Designing a minibinder for a Phyllobacteriaceae N-acetyltransferase

The binder covers a mostly helical surface on an N-acetyltransferase from Phyllobacteriaceae. Here a methionine and a leucine lie among two arginines and a pair of histidines, with the target's amino terminus nearby. The binder is a 63-residue protein with three helices.

Target sequence: MKLRPATAEDARLLFDWRNEPLTRAMSVSTEPVTWEAHLQWLSARLARPEPGLYICEDNGSARGMVRIDDDQISYSIDLNFRGKGAATRMLMLARHHFGPKRARIKRSNEASAKAAMKAGHTVEYIKD

Starting binder: QRTPEQRERSDEIFDELWDAAEERKDGEITEEQLQEIVEALLAGENFSEATLQFFREFVRAFQ

Predicted complex (target, then binder):
């Protein structure tokens, strides 16, 4: 399992993960995004000196993403790879590479909060 | 800073420690065997103290 920098070639993958209904329901923002808005966001993100956007790969398969904003971490896991400690494993790898971060998580998302705490990140609960 | 080769090696050790921790959790190896695996994996490497501390804390996360 490794974290690699995202590129423009990951645009479809990141879009599909962002707009997956269960992922949206558990995210800070629940609204779907258009393809055009996603491309504009991704282009702006990748143009930063430190984009802080990573793809989690395992055995040649993309499993999720990690986004670092200063002391904050955001993440998602591909639906097909959820469970069996996948989020905890990815978040521990992120802690190894970037140090402990703050994760802003909805109170209803207990699985995400447990994964982040078990990986050694701090959880900041937000309203649903 | 870390070279690509050093990063790749540290990721390989992370994977081996993850597999060993799962075996320990499943009862396939003992705590003593797990510690032997951890020490063997770390002994051949030139890691910083922060990296060594991370790997030692890693194992405790699954106990």
């Amino acid at each position: 399992m490794k974290l690699r920098p995202a590129t423009a070639e990951d645009a479809r993958l990141l879009f599909d993960w962002r707009n997956e209904p269960l992922t949206r329901a558990m995210s800070v923002s629940t609204e779907p995004v258009t393809w055009e808005a996603h491309l504009q966001w991704l282009s702006a993100r990748l143009a930063r000196p430190e984009p802080g956007l990573y793809i989690c790969e395992d055995n040649g398969s993309a499993r999720g993403m990690v986004r670092i904003d200063d002391d904050q971490i955001s993440y998602s896991i591909d639906l097909n790879f959820r469970g069996k400690g996948a989020a905890t494993r990815m978040l521990m790898l992120a802690r190894h590479h970037f140090g402990p971060k703050r994760a802003r998580i909805k109170r209803s998302n207990e699985a995400s909060a447990k994964a982040a705490m078990k990986a050694g990140h701090t959880v900041e609960y937000i309203k649903d | 800073q870390r070279t690509p080769e050093q990063r790749e090696r540290s990721d390989e050790i992370f994977d081996e420690l993850w597999d060993a921790a799962e075996e320990r959790k499943d009862g396939e190896i003992t705590e003593e065997q797990l510690q032997e695996i951890v020490e063997a994996l770390l002994a051949g490497e030139n890691f910083s103290e922060a990296t060594l501390q991370f790997f030692r804390e890693f194992v405790r996360a699954f106990q």

All structures and binding effects here are computed, not measured, and may be mistaken. Each mutant is compared with the working design, the best sequence up to that point.

Mutant 1. Problem: Binder Asp11 hydrogen-bonds to target His97, and binder Phe62 grazes target Met92. What follows from changing aspartate 11 to valine and phenylalanine 62 to isoleucine? Solution: Predicted affinity decreases sharply, and the mutant cannot be placed reliably on the target. Valine's inability to keep the hydrogen bond is a plausible cause, though either substitution could contribute.

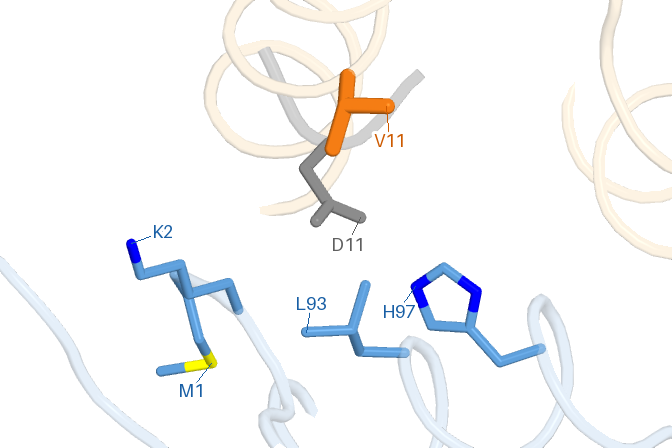
Aspartate 11 to valine, overlaid on the earlier pose near target Leu93 and His97, with the old side chain gray, the new orange and target residues blue. Each close-up shows one of several predicted models, with close polar atoms joined by dashes; only those that persist from model to model count as bonds in the text.

Mutant 2. Problem: Phe54, in the binder's third helix, rests against target Arg95 and His96. What does changing phenylalanine 54 to glutamine do? Solution: The mutant scores below the working design, with no dependable binding geometry. A flexible amide probably replaces poorly the flat ring that lies against these side chains.

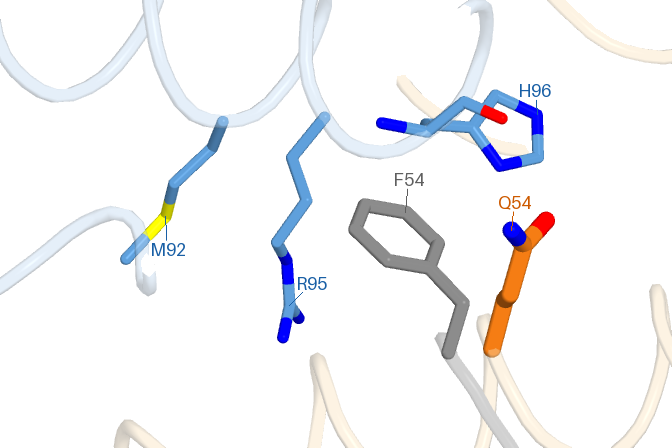
Phenylalanine 54 to glutamine, beside target Met92, Arg95 and His96.

Mutant 3. Problem: The binder's loop residue Arg2 brushes target His96 and His97, while Phe54 meets target Arg95 and His96. What if we change arginine 2 to histidine and phenylalanine 54 to asparagine? Solution: The pair is expected to reduce affinity greatly, and the complex becomes uncertain. Losing the ring again is a likely factor, but its share is not isolated.

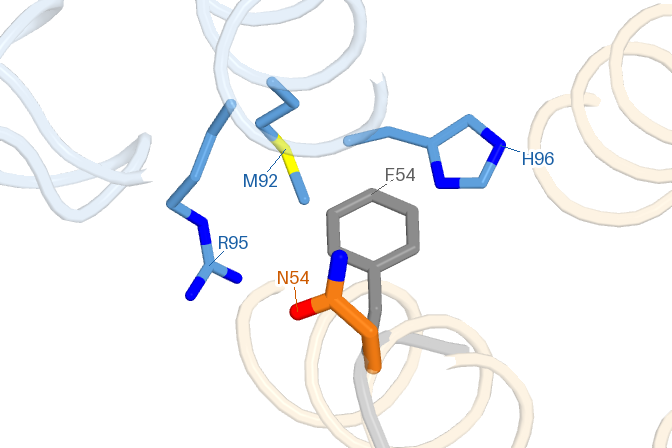
Phenylalanine 54 to asparagine, overlaid on the earlier pose near target Arg95 and His96.

Mutant 4. Problem: In the binder's first helix, Phe14 and Trp18 both contact target Arg89 and Met92, and Phe14 also reaches Leu93. How does changing phenylalanine 14 to tyrosine and tryptophan 18 to glutamine fare? Solution: It scores far below the working design, without a convincing placement. Both substitutions add polarity, which may suit this greasy patch badly.

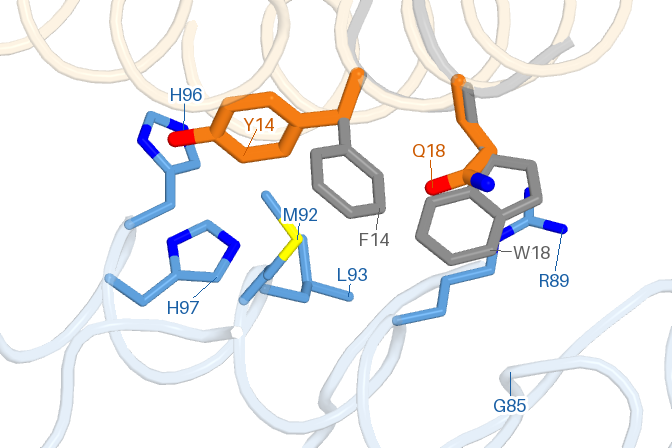
Phenylalanine 14 to tyrosine and tryptophan 18 to glutamine, overlaid on the earlier pose near target Arg89, Met92 and Leu93.

Mutant 5. Problem: Binder Phe58, in the third helix, presses on target Met92. What comes of changing phenylalanine 58 to methionine? Solution: Predicted affinity increases greatly, and the substitution is kept. Met58 touches the same residue, so the contacts alone do not explain the gain. A flexible hydrophobic chain may fit more easily than a rigid ring.

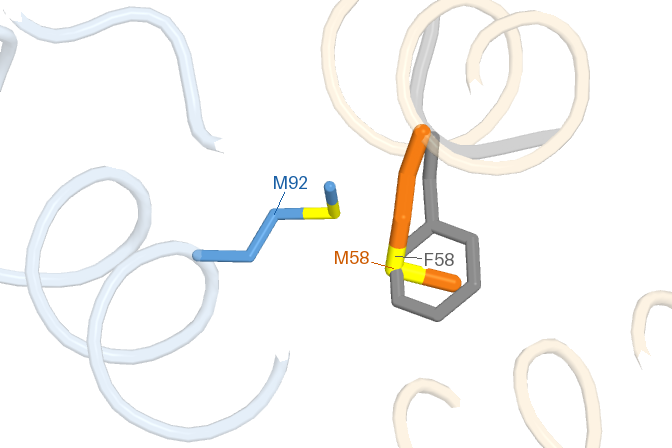
Phenylalanine 58 to methionine, beside target Met92.

Mutant 6. Problem: Binder Arg2 now hydrogen-bonds to the backbone of target His96, and binder Ala61 lightly touches target Met92 and Lys118. What about arginine 2 to threonine with alanine 61 to glutamine? Solution: Predicted affinity is essentially unchanged, and neither is kept. Thr2 has no stable contact, while Gln61 bonds to the backbone of Lys118, so loss and gain may cancel.

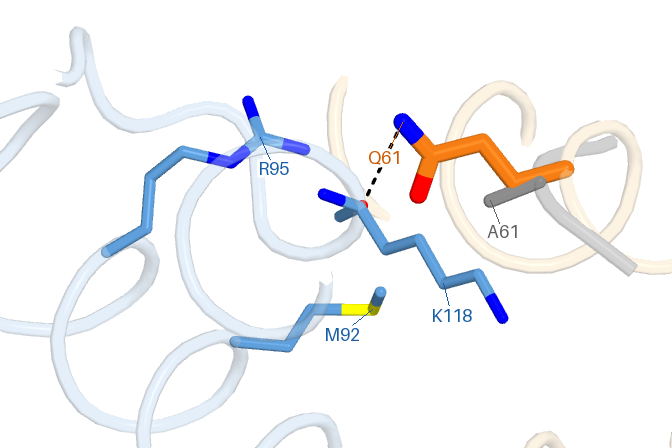
Alanine 61 to glutamine, near target Met92, Arg95 and Lys118.

Mutant 7. Problem: Binder Arg7 and Asp11 both hydrogen-bond to target His97, and Arg7 also lies against it. What happens on changing arginine 7 to glutamine and aspartate 11 to tyrosine? Solution: The mutant scores far below the working design and has no trustworthy pose. As in mutant 1, losing Asp11 is a suspect, and tyrosine may also crowd the site.

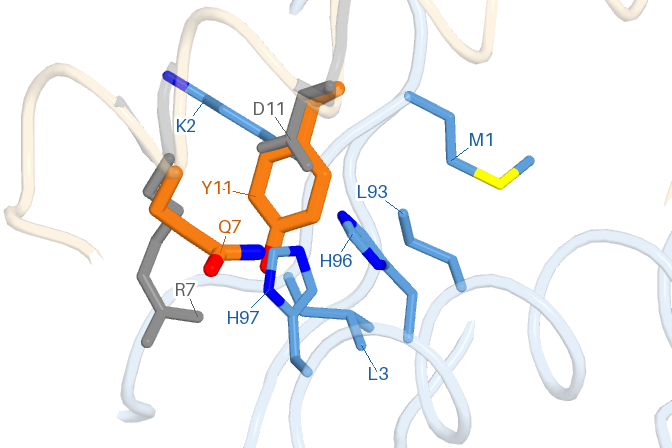
Arginine 7 to glutamine and aspartate 11 to tyrosine, overlaid on the earlier pose near target His96 and His97.

Mutant 8. Problem: Binder Asp15 touches target Met1, hydrogen-bonds to its backbone and forms a salt bridge with target Arg89. Binder Phe54 contacts target Met92, Arg95 and His96. What results from aspartate 15 to threonine with phenylalanine 54 to tyrosine? Solution: Predicted affinity decreases steeply, leaving the placement unresolved. Threonine cannot form the salt bridge, and tyrosine's hydroxyl may impose its own cost.

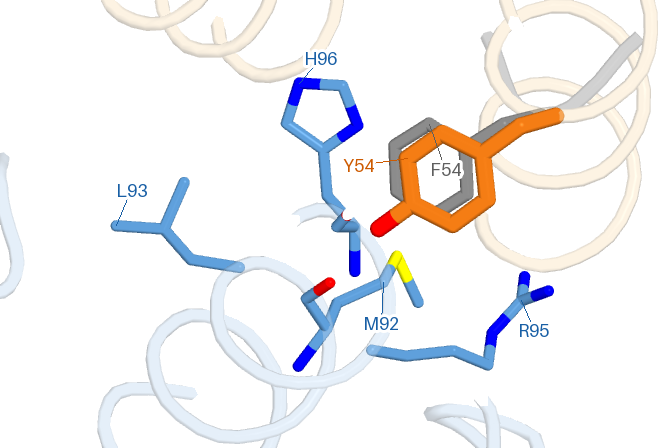
Phenylalanine 54 to tyrosine, overlaid on the earlier pose near target Met92, Arg95 and His96.

Mutant 9. Problem: With binder Phe54 against target Met92, Arg95 and His96, what does phenylalanine 54 to leucine do? Solution: It is expected to reduce affinity substantially, and no reliable complex emerges. Hydrophobicity alone seems insufficient here, so the ring's flat shape probably matters.

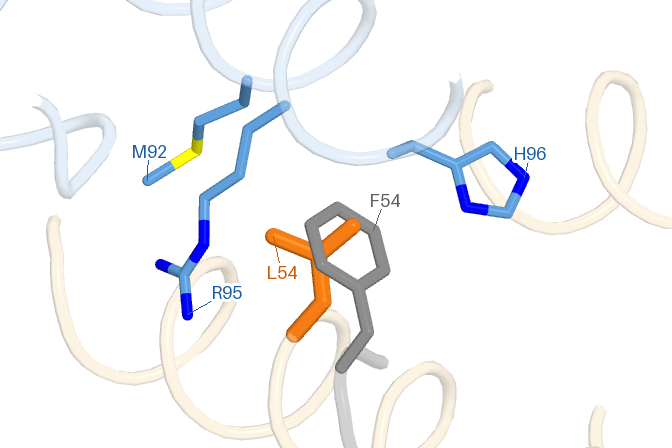
Phenylalanine 54 to leucine, beside target Met92, Arg95 and His96.

Mutant 10. Problem: Binder Arg7 leans on and hydrogen-bonds to target His97, whereas Gln33, in the second helix, has no lasting target contact. How does arginine 7 to glutamine with glutamine 33 to glutamate compare? Solution: It scores above the working design, and both substitutions carry forward. Gln7 keeps the His97 contacts and adds a hydrogen bond to target His96. Lower positive charge on the binder may suit this arginine-bearing surface, though neither substitution can take sole credit. The result also points to Tyr11 as the likelier trouble in mutant 7.

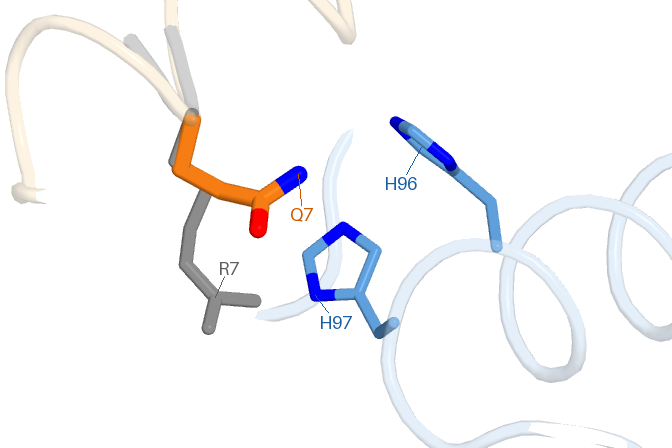
Arginine 7 to glutamine, beside target His96 and His97.

Mutant 11. Problem: Binder Gln7 hydrogen-bonds to target His96 and His97. What follows from glutamine 7 to isoleucine? Solution: The mutant scores about level with the working design, so Gln7 stays. Ile7 only skims His97, and binder Arg2 loses its bond to the His96 backbone. These hydrogen bonds apparently bring little net benefit.

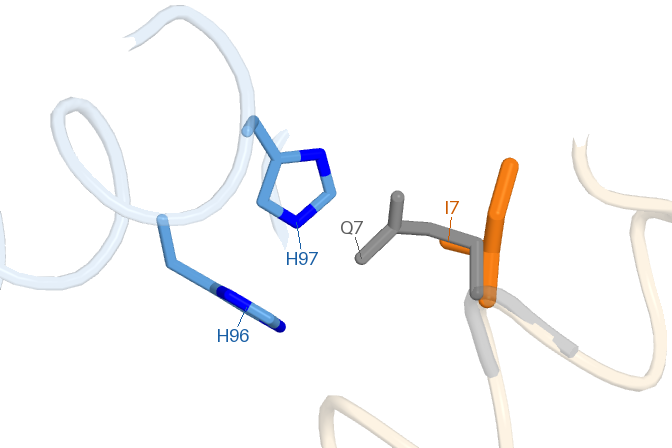
Glutamine 7 to isoleucine, beside target His96 and His97.

Mutant 12. Problem: Leu17 and Asp26, in the binder's first helix, make no consistent target contact. What if we change leucine 17 to valine and aspartate 26 to alanine? Solution: Predicted affinity increases, and both join the working design. Neither new residue engages the target, while binder Asp19 loses a salt bridge to target Arg89 and binder Met58 stops packing against target Met92. The contacts do not explain this gain.

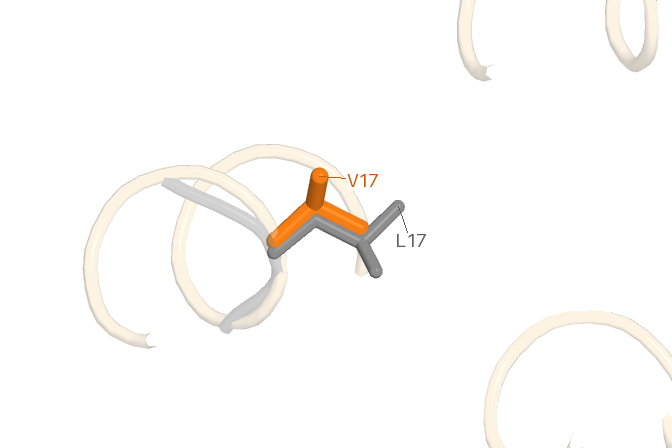
Leucine 17 to valine, with no target residue near enough to draw.

Mutant 13. Problem: Binder Trp18 now covers target Thr88, Arg89 and Met92. What is the effect of tryptophan 18 to alanine? Solution: A large decrease in predicted affinity follows. Ala18 reaches only Arg89. Binder Asp19 regains its salt bridge, and binder Phe54 and Met58 return to Met92, but this apparently cannot replace the broad indole surface.

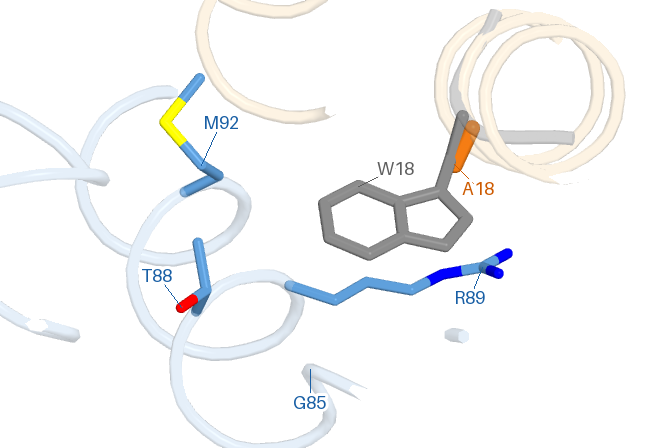
Tryptophan 18 to alanine, near target Thr88, Arg89 and Met92.

Mutant 14. Problem: Binder Phe14 and Trp18 together span target Thr88, Arg89, Met92 and Leu93. What about phenylalanine 14 to valine with tryptophan 18 to tyrosine? Solution: This mutant scores far below the working design, and its position on the target is uncertain. Shrinking both side chains probably leaves the patch poorly covered.

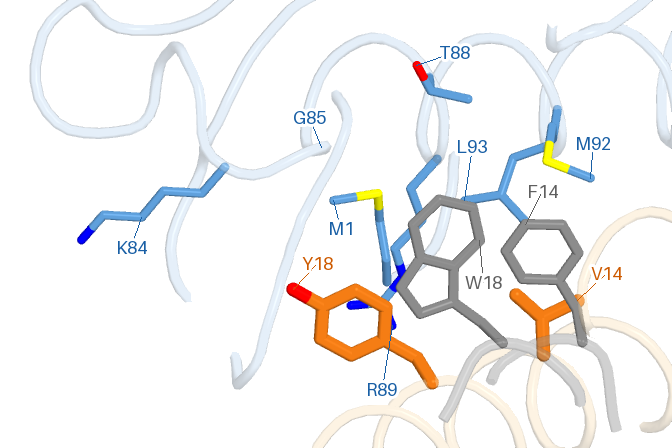
Phenylalanine 14 to valine and tryptophan 18 to tyrosine, near target Thr88, Arg89, Met92 and Leu93.

Mutant 15. Problem: Binder Asp15 links target Met1 and Arg89, while binder Lys25 sits near the similarly charged target Lys118. What comes of aspartate 15 to arginine with lysine 25 to glutamine? Solution: The pair is expected to reduce affinity severely, and yields no credible pose. Repulsion between Arg15 and Arg89 plausibly outweighs any relief near Lys118.

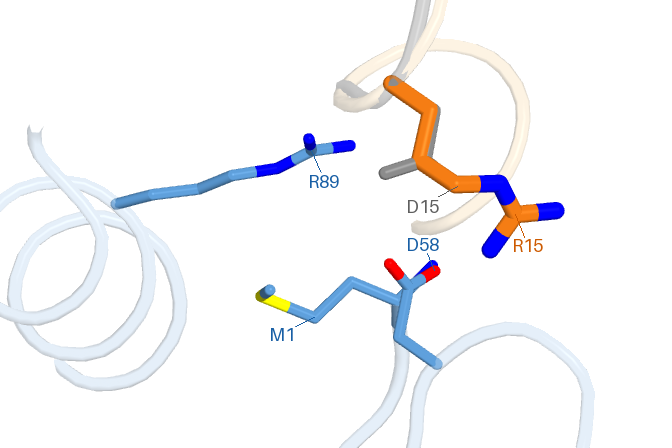
Aspartate 15 to arginine, overlaid on the earlier pose near target Met1, Asp58 and Arg89.

Mutant 16. Problem: Binder Arg2 and Ser10 both hydrogen-bond to target His96, with Arg2 also reaching its backbone. How does arginine 2 to proline with serine 10 to alanine fare? Solution: Predicted affinity decreases greatly. Pro2 makes no persistent contact, and Ala10 hardly reaches His96. Since mutant 6 tolerates losing Arg2, the missing serine hydroxyl or proline's rigidity may be responsible.

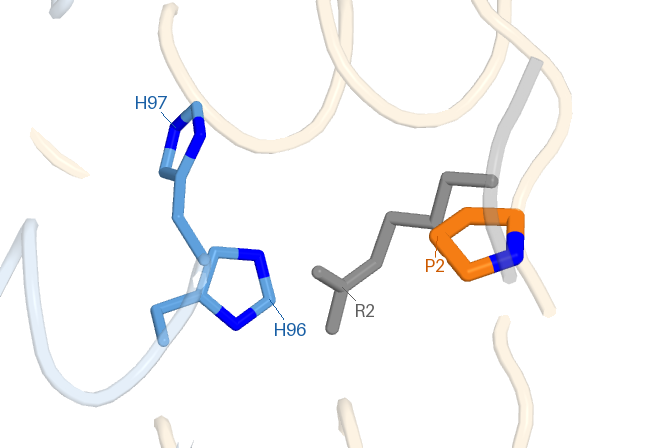
Arginine 2 to proline, near target His96 and His97.

Mutant 17. Problem: Binder Asp15 engages target Met1 and Arg89, and binder Trp18 lies over target Thr88, Arg89 and Met92. What happens with aspartate 15 to glutamate and tryptophan 18 to tyrosine? Solution: The mutant scores far below the working design. Glu15 keeps the salt bridge but loses Met1 and approaches the negative target Asp58, while Tyr18 contacts only Arg89. New contacts from binder Phe54, Ala61 and Phe62 do not compensate. Size may matter at either position even when charge and aromaticity are preserved.

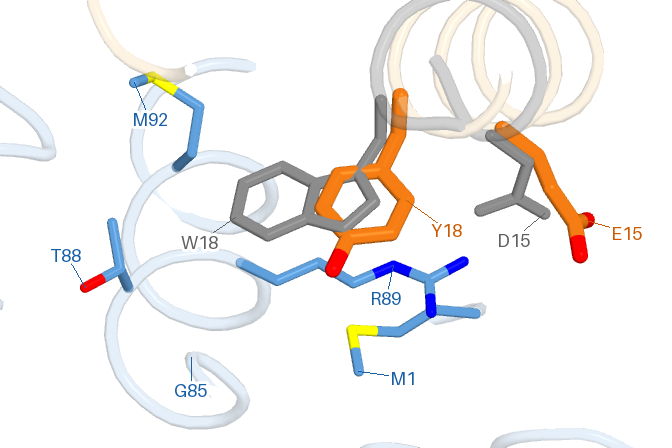
Aspartate 15 to glutamate and tryptophan 18 to tyrosine, near target Met1, Arg89 and Met92.

Mutant 18. Problem: Binder Phe54 rests on target Arg95 and His96. What does phenylalanine 54 to tyrosine do alone? Solution: It is expected to reduce affinity strongly. Tyr54 keeps both contacts and hydrogen-bonds to the backbone of target Met92, while binder Asp15 loses its packing against target Met1. Stripping water from the hydroxyl, or shifting the binder to accommodate it, may cost more than the bond returns.

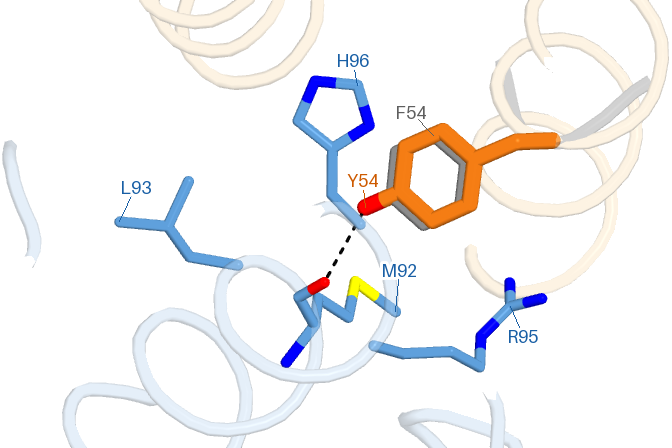
Phenylalanine 54 to tyrosine, beside target Met92, Arg95 and His96.

The best design is mutant 12, which scores far above the start and has a confidently predicted interface. It carries arginine 7 to glutamine, leucine 17 to valine, aspartate 26 to alanine, glutamine 33 to glutamate and phenylalanine 58 to methionine.

Final binder: QRTPEQQERSDEIFDEVWDAAEERKAGEITEEELQEIVEALLAGENFSEATLQFFREMVRAFQ

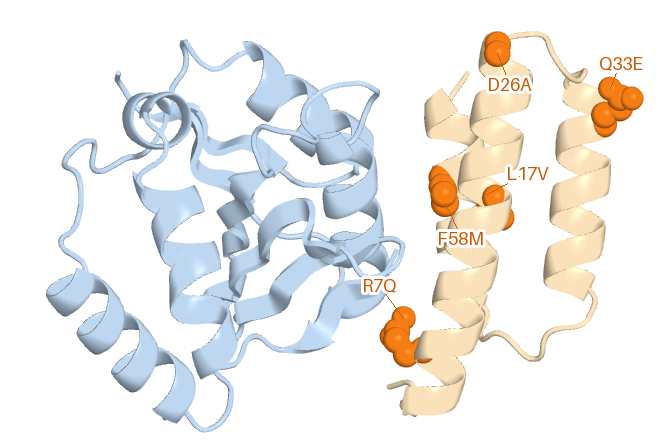
The final complex, with the target pale blue, the binder pale orange and side chains that differ from the start as orange spheres.

For this target, the predictions favor large aromatic side chains, binder Phe14 and Trp18, over the target patch from Thr88 to Leu93. They also favor phenylalanine at binder position 54, against target Arg95 and His96, and methionine over phenylalanine at position 58. Around this core they appear to favor short polar binder residues: Ser10 for target His96, Asp11 for His97, and Asp15 for Met1 and Arg89, although these are tested only in paired substitutions. Binder position 7 accepts glutamine or isoleucine. The changes predicted to be worth avoiding are shrinking Trp18, giving position 54 a polar, aliphatic or hydroxyl-bearing side chain, and probably altering the charge or length of either interface aspartate, even when new contacts appear elsewhere.